# Fitting a nanobody to a helix-turn-helix protein

How does a binder grip a surface built largely from small and nonpolar side chains? This site, on a helix-turn-helix domain-containing protein from Streptosporangiaceae, mixes alanines and larger hydrophobic residues with a loop carrying aspartates. A nanobody has to cover the nonpolar parts without burying polar groups that lack partners. All structures and binding effects here are model predictions and should not be taken as experimental results.

Target sequence: MWREETTVNATLRLRKDELAKHRVRAGLKTEGDLAAAMGADRGTVNRVMRGRAKPSQDFIASLMAALNDDVAFGDIWEVIPADSGESHR

Starting nanobody: QVQLVESGGGLVQAGGSLRLSCAVSGRTVNTIISGWFRQAPGKEREFVATISGKTGSTLYADSVKGRFTISRDTAKNMVFLQMNSLKIEDTALYYCAVIGRRYGPDGSPRGAEFYWGQGTQVTVSS

Structure prediction before any mutation:
């Protein structure tokens, strides 16, 4: 049985190095600044940045809205095969 | 309230073409990203394409590159997916999605959300 998963975005992965560049350009010096701009819990942002949690659709939407409007979706997100990183249980 | 309504799905032979349309209504959302996802029976919903930014920058899943083209008409609040050279594996329920900024009645920003349509079925036969 699935744990608490409600995300529908299993084929997207965050481009962490690119996000760092765009975050700084938006004036968001720290991950804490980013979390505040997103209206998100700092722990949630940290876990997604470290690959310890899948981004929810709320995370994706708030992240893109926190960056400058010249940032394209593909600047931040990459497409991966749907079964990448899938658990066998 | 924001509503997305897809159309243009149907039954088509392999090698054929379809054009999907998505009308975005509600008028109180500033759309920053528009896209298409799809879900085949027994599979997870997967990313197909997005269009975003002032210049209309696009991103496609590798499985559809060169065959599908996303476009938009910002004046009419519409998003399109031109699907050429269709394959049996393209059979799926296709969802329009947008990320939109929300504003309060006073014009203050109230965050952003993913909005989803109900989906339109595309069935590709041999």
């Amino acid at each position: 049985m699935w744990r608490e998963e409600t995300t529908v975005n299993a084929t997207l992965r965050l481009r962490k190095d690119e996000l760092a560049k765009h975050r700084v350009r938006a004036g968001l010096k720290t991950e804490g600044d980013l979390a505040a701009a997103m209206g998100a819990d700092r722990g949630t942002v940290n876990r997604v940045m470290r690959g310890r949690a899948k981004p929810s659709q709320d995370f994706i939407a708030s992240l893109m809205a926190a960056l400058n409007d010249d940032v394209a979706f593909g600047d931040i997100w990459e497409v991966i095969p749907a079964d990448s990183g899938e658990s066998h249980r | 309230q924001v509503q997305l309504v897809e159309s243009g799905g149907g039954l088509v032979q392999a090698g054929g073409s379809l054009r999907l349309s998505c009308a975005v209504s509600g008028r109180t959302v500033n759309t920053i990203i528009s896209g298409w996802f799809r879900q085949a029976p027994g599979k997870e919903r997967e990313f197909v394409a997005t269009i975003s930014g002032k210049t209309g920058s696009t991103l496609y899943a590798d499985s559809v590159k060169g065959r599908f083209t996303i476009s938009r008409d910002t004046a009419k609040n519409m998003v399109f997916l031109q699907m050429n050279s269709l394959k049996i594996e393209d059979t799926a329920l296709y969802y329009c999605a947008v990320i939109g900024r929300r504003y309060g009645p006073d014009g203050s920003p109230r965050g952003a959300e993913f909005y989803w349509g109900q989906g339109t079925q595309v069935t590709v036969s041999s």

Numbering is sequential along each chain, rather than by an antibody scheme. Every replacement is in the nanobody and is judged against the reference, the best design so far.

## Trial 1: A112G

A112, in CDR3, rests against A61 on a target helix. For A112G, the model expects binding to rise, and this variant becomes the reference. The glycine backbone hydrogen-bonds to target S62, and nanobody S52 gains contact with target A72. Removing the methyl group probably lets the loop settle closer to the helix.

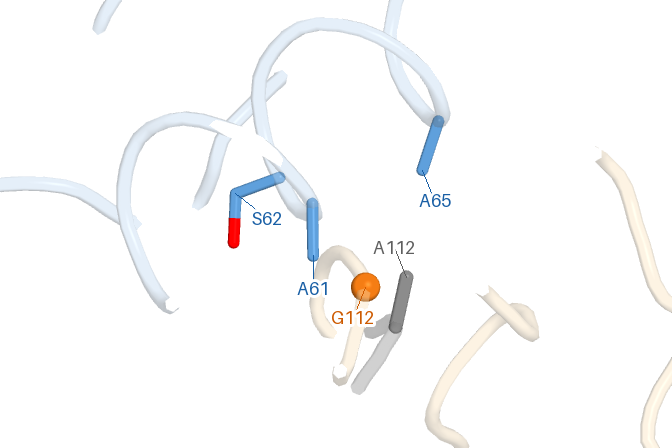
A112G beside target A61, S62 and A65, with the old side chain gray, the new one orange and target residues blue. Only one of the repeated predictions is pictured each time, with dashes for its possible hydrogen bonds; some don't hold up in repeat predictions, and the text doesn't count them.

## Trial 2: I99L

I99, in CDR3, touches target A61 and F73. The I99L variant is predicted to perform worse than the reference. Leucine keeps A61 but trades F73 for M64, and S52 loses target A72. The two side chains are isomers, so shape is the likely issue.

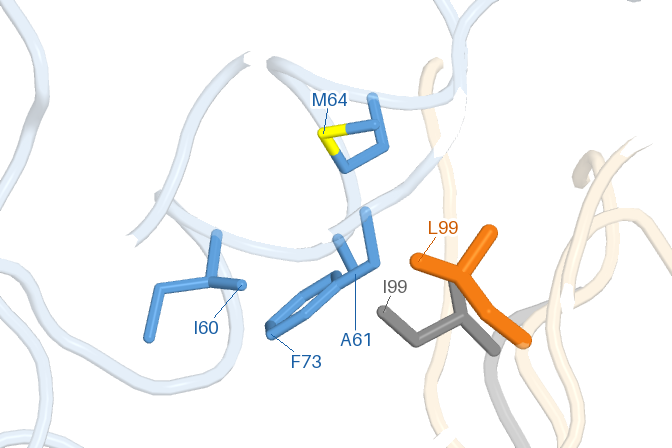
I99L with target I60, A61, M64 and F73.

## Trial 3: E113N

E113, in CDR3, only grazes target A61. The E113N variant is computed to be neither a stronger nor a weaker binder, so glutamate stays. Asparagine is just as peripheral, suggesting that the charge matters little here.

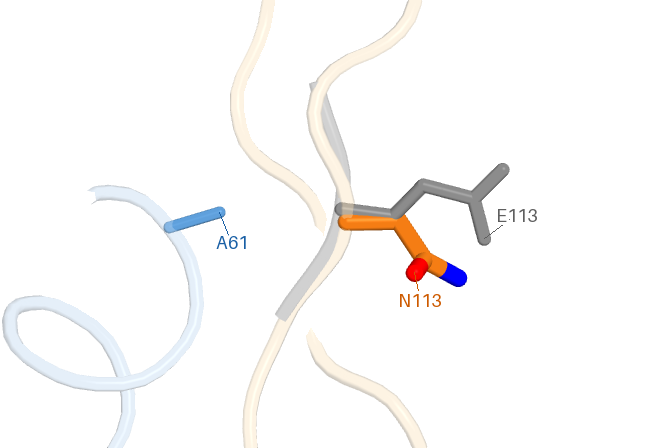
E113N near target A61.

## Trial 4: I33Y

I33, in CDR1, lies against target F73. On this prediction, I33Y would make binding stronger, and it joins A112G in the reference. Tyrosine spans target M64, A72 and F73 and hydrogen-bonds to the V71 backbone. Nanobody E46 gains target A82, while F47 and S52 lose contacts. The broad ring plausibly fills the space between the target's helix and loop more completely.

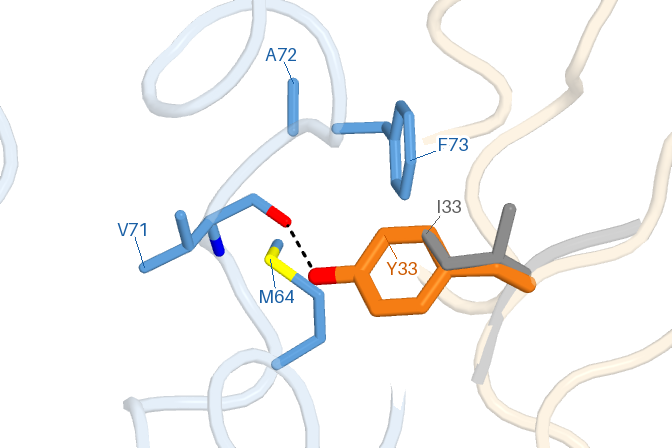
I33Y among target M64, V71, A72 and F73.

## Trial 5: I32V

I32, in CDR1, covers target M64 and A65. No effect on affinity is expected from I32V, and isoleucine is retained. Valine makes no lasting target contact, but gains elsewhere may compensate, including a salt bridge from nanobody R102 to target D58.

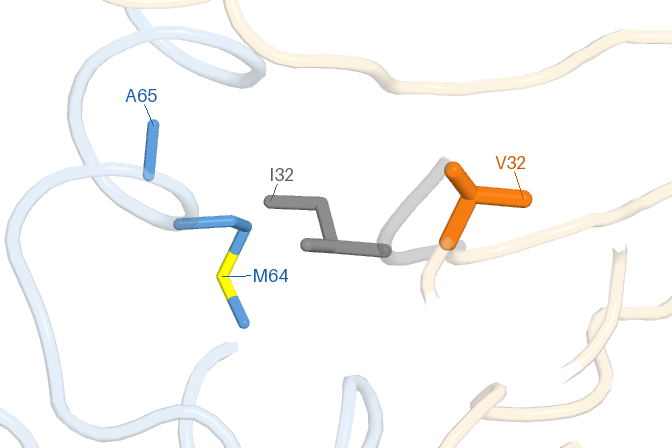
I32V beside target M64 and A65.

## Trial 6: G112S

G112 hydrogen-bonds through its backbone to target S62. The model suggests that G112S binds far worse. Serine does bond to the backbone of target A61 and S62, but I32 loses target M64. Even a small side chain seems to cost more in fit than these bonds repay.

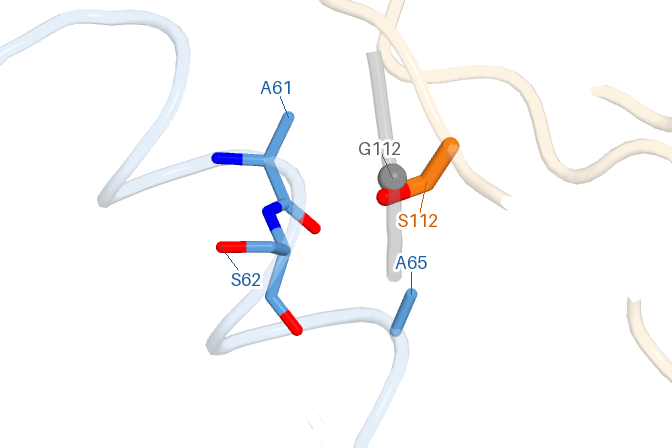
G112S against target A61, S62 and A65.

## Trial 7: Y33R

Y33 contacts target M64, A72 and F73 and bonds to the V71 backbone. For Y33R, binding is expected to fall. Arginine still touches target M64, bonds to the backbone of M64, N68 and V71, and forms a salt bridge with D69. However, it gives up A72 and F73, and neighboring I32 leaves the helix. The polar gains apparently cannot replace the ring's nonpolar coverage.

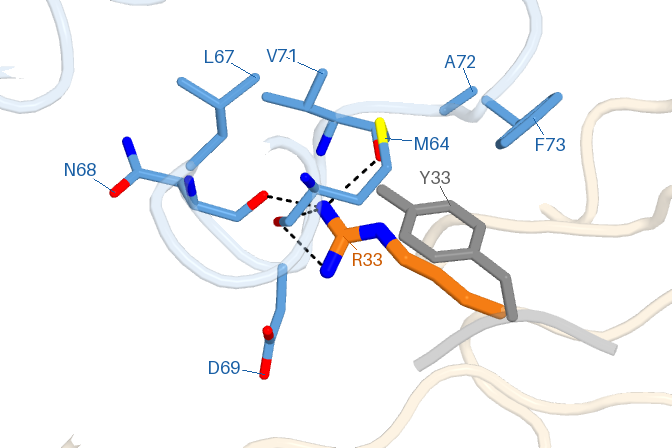
Y33R with target M64, N68, D69, V71, A72 and F73.

## Trial 8: S52G

S52, in CDR2, hydrogen-bonds to the backbone of target F73. In the model, S52G performs on par with the reference, which keeps its serine. Glycine has no persistent contact, while nanobody K54 gains a backbone hydrogen bond with target D69. The serine's bond appears dispensable, or at least replaceable.

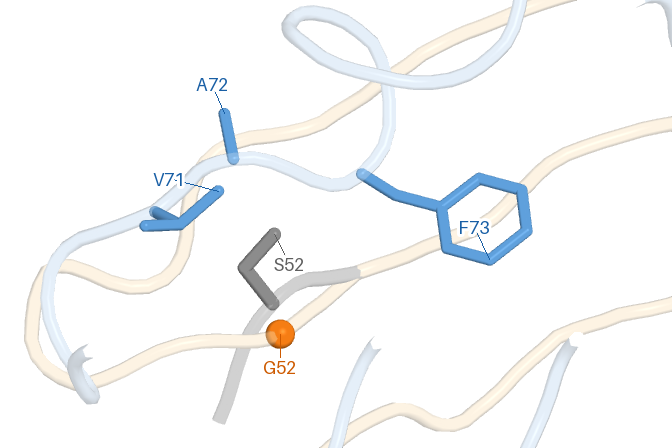
S52G beside target V71, A72 and F73.

## Trial 9: G112N

G112N puts an amide side chain where the backbone meets target S62. This variant is predicted to be much the weaker binder. Asparagine presses against target A61 and A65, and the nanobody shifts: I32, F114 and W116 lose target M64, I60 and V8, respectively. Making room for it probably disturbs the wider interface.

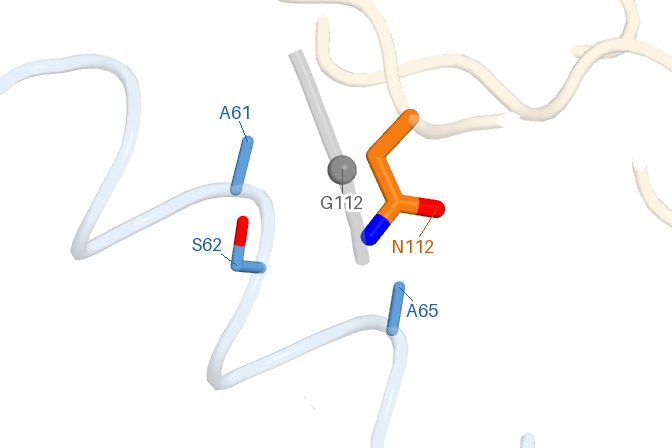
G112N against target A61, S62 and A65.

## Trial 10: Y33N

Y33N exchanges the ring lying across target M64, A72 and F73 for a short amide. On this prediction, it would weaken binding. Asparagine only brushes M64 and F73, and I32 again loses target M64 and A65. It is probably too short and polar to cover this patch.

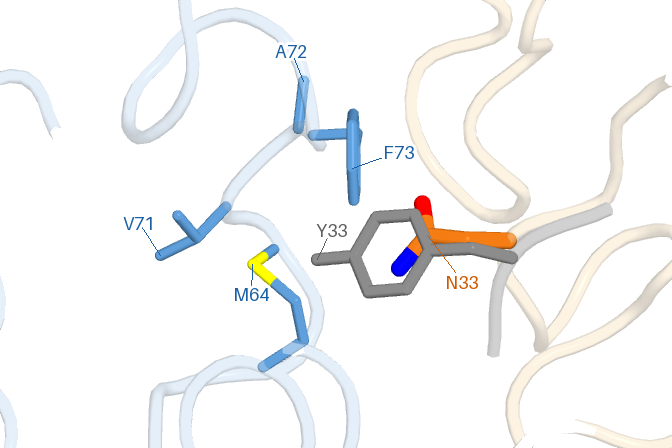
Y33N among target M64, V71, A72 and F73.

## Trial 11: S52I

S52I removes the hydroxyl at the position that bonds to target F73. The predicted effect on affinity is detrimental. Isoleucine contacts target A72, which Y33 now loses. Since glycine is tolerated, bulk competing with the tyrosine is a likelier cause than the missing hydrogen bond.

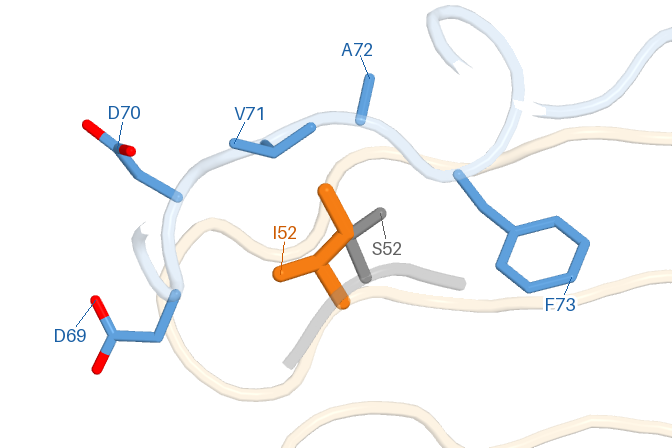
S52I along target D69, D70, V71, A72 and F73.

## Trial 12: G112E

G112E introduces a carboxylate at the backbone contact with target S62. The variant probably binds far worse, according to the model. No reliable bound arrangement emerges, so there are no contacts to interpret. Crowding would be consistent with serine and asparagine, and burying a charge could add to it.

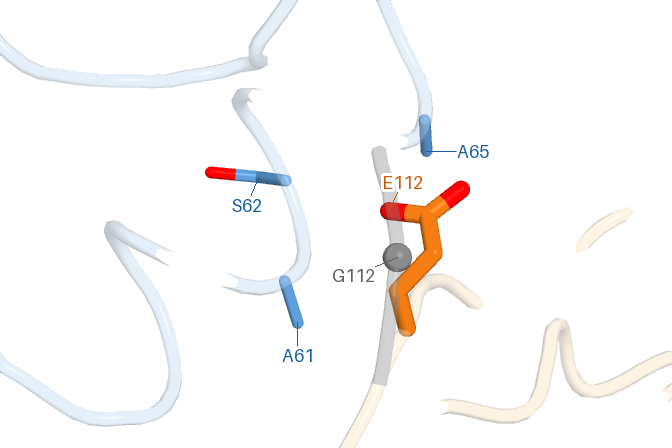
G112E with target A61, S62 and A65.

## Trial 13: R101L

In the reference, R101 of CDR3 only skims target A65, L67 and D69. For R101L, the model expects binding to hold, and arginine stays. Leucine settles against A65, but the I32 contact with target M64 and the G112 bond to target S62 disappear. Gains and losses may simply cancel.

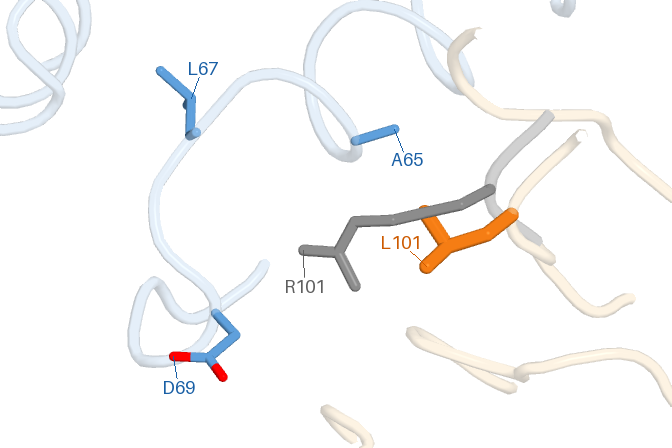
R101L near target A65, L67 and D69.

## Trial 14: G112Y

G112Y places a phenol ring at the position bonded to target S62. It is predicted to perform far worse than the reference. The model cannot place this nanobody with confidence, plausibly because the ring has no room against the helix.

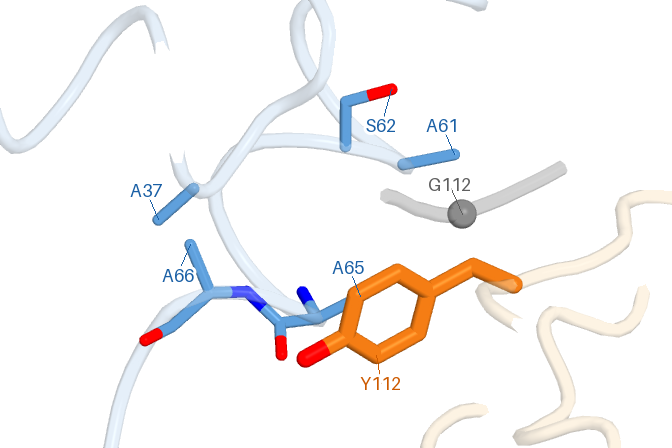
G112Y laid onto the earlier design's pose, with target A37, A61, S62, A65 and A66.

## Trial 15: L59F

L59, in CDR2, sits against target G74 and V79. The L59F variant is modelled as neither stronger nor weaker, so leucine remains. Phenylalanine keeps both contacts and reaches target F73, but Y33 loses target A72 and S52 loses its hydrogen bond. The extra bulk seems to redistribute contacts without improving the fit.

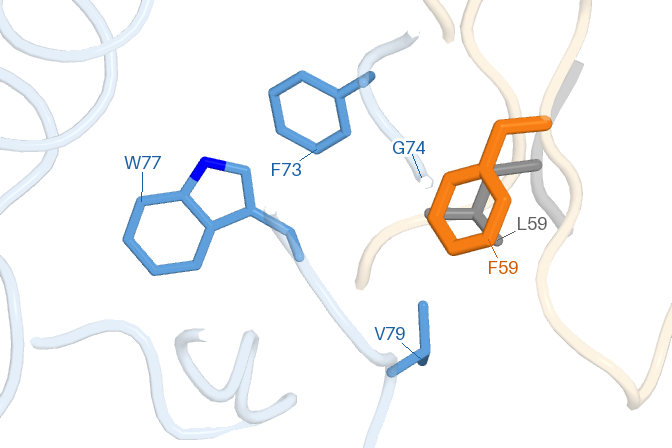
L59F with target F73, G74, W77 and V79.

## Trial 16: I99T

In the current reference, I99 contacts target A61. On this prediction, I99T would make binding weaker. Threonine keeps A61, while I32 loses target M64. The contacts explain little, but together with leucine, this suggests that both isoleucine's shape and its nonpolar bulk matter.

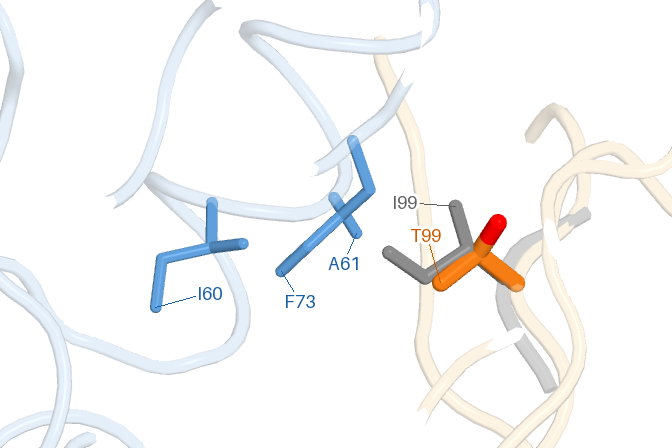
I99T beside target I60, A61 and F73.

## Trial 17: G112F

G112F sets a wholly nonpolar ring where glycine bonds to target S62. Its computed effect on affinity is severely detrimental, and no dependable complex is found. Polar, charged and nonpolar side chains all fare badly here, which points to lack of space.

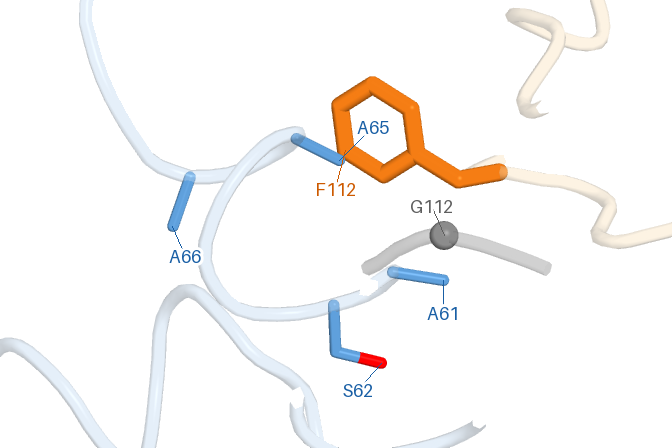
G112F laid onto the earlier design's pose, with target A61, S62, A65 and A66.

## Trial 18: R101M

R101M alters the residue loosely facing target A65, L67 and D69. The model suggests that this variant binds worse. Methionine contacts target M38 and A65, and the nanobody moves, with CDR3 engaging target A37 and M38 while CDR1 loses contacts with target M64, A65 and A72. Leucine is tolerated, so this displacement is a likelier cause than the lost charge.

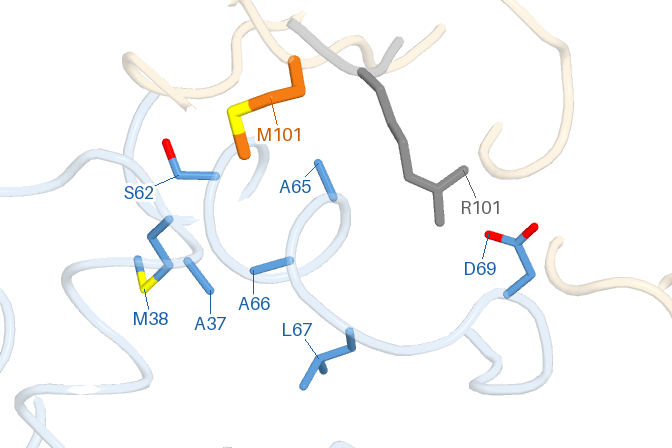
R101M with target A37, M38, A65, L67 and D69.

## Trial 19: Y33F

Y33F removes the hydroxyl from the residue that bonds to target V71 and covers M64, A72 and F73. Binding is expected to hold, and the reference keeps tyrosine. Phenylalanine preserves the nonpolar contacts without the hydrogen bond, so the ring probably supplies most of the benefit.

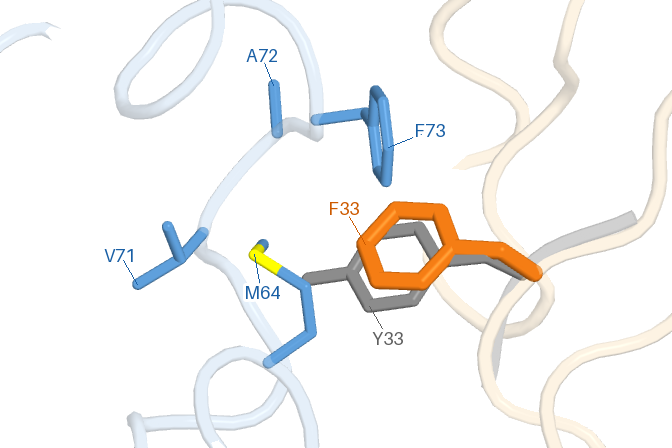
Y33F among target M64, V71, A72 and F73.

## The final design

The best design carries A112G and I33Y. It is predicted to bind better than the starting nanobody, with a confidently modelled interface.

Final nanobody: QVQLVESGGGLVQAGGSLRLSCAVSGRTVNTIYSGWFRQAPGKEREFVATISGKTGSTLYADSVKGRFTISRDTAKNMVFLQMNSLKIEDTALYYCAVIGRRYGPDGSPRGGEFYWGQGTQVTVSS

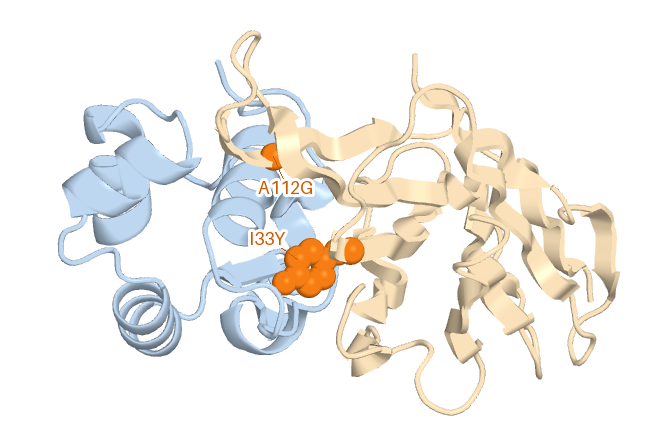
The final complex, with the target pale blue, the nanobody pale orange and the side chains that differ from the start as orange spheres.

## What this target wants from a binder

The predictions favor close, largely nonpolar complementarity. Position 112 does best as glycine, with its backbone against target S62. Position 33 favors an aromatic ring, tyrosine or phenylalanine, across target M64, A72 and F73. Position 99 prefers isoleucine to leucine or threonine beside target A61, and position 52 does best when small.

Contacts left untested surround these positions. Nanobody F37, R45 and W116 meet target V8, while E46 and F47 engage target T11. T50 touches target F73, and F114 lies against target Q57, I60 and A61.

There is some latitude at nanobody positions 32, 59, 101 and 113, although no replacement tried there improves predicted binding. The predictions argue against any side chain at 112, arginine or asparagine at 33, bulk at 52 and methionine at 101. On this surface, extra hydrogen bonds or a salt bridge do not appear to make up for a poorer fit.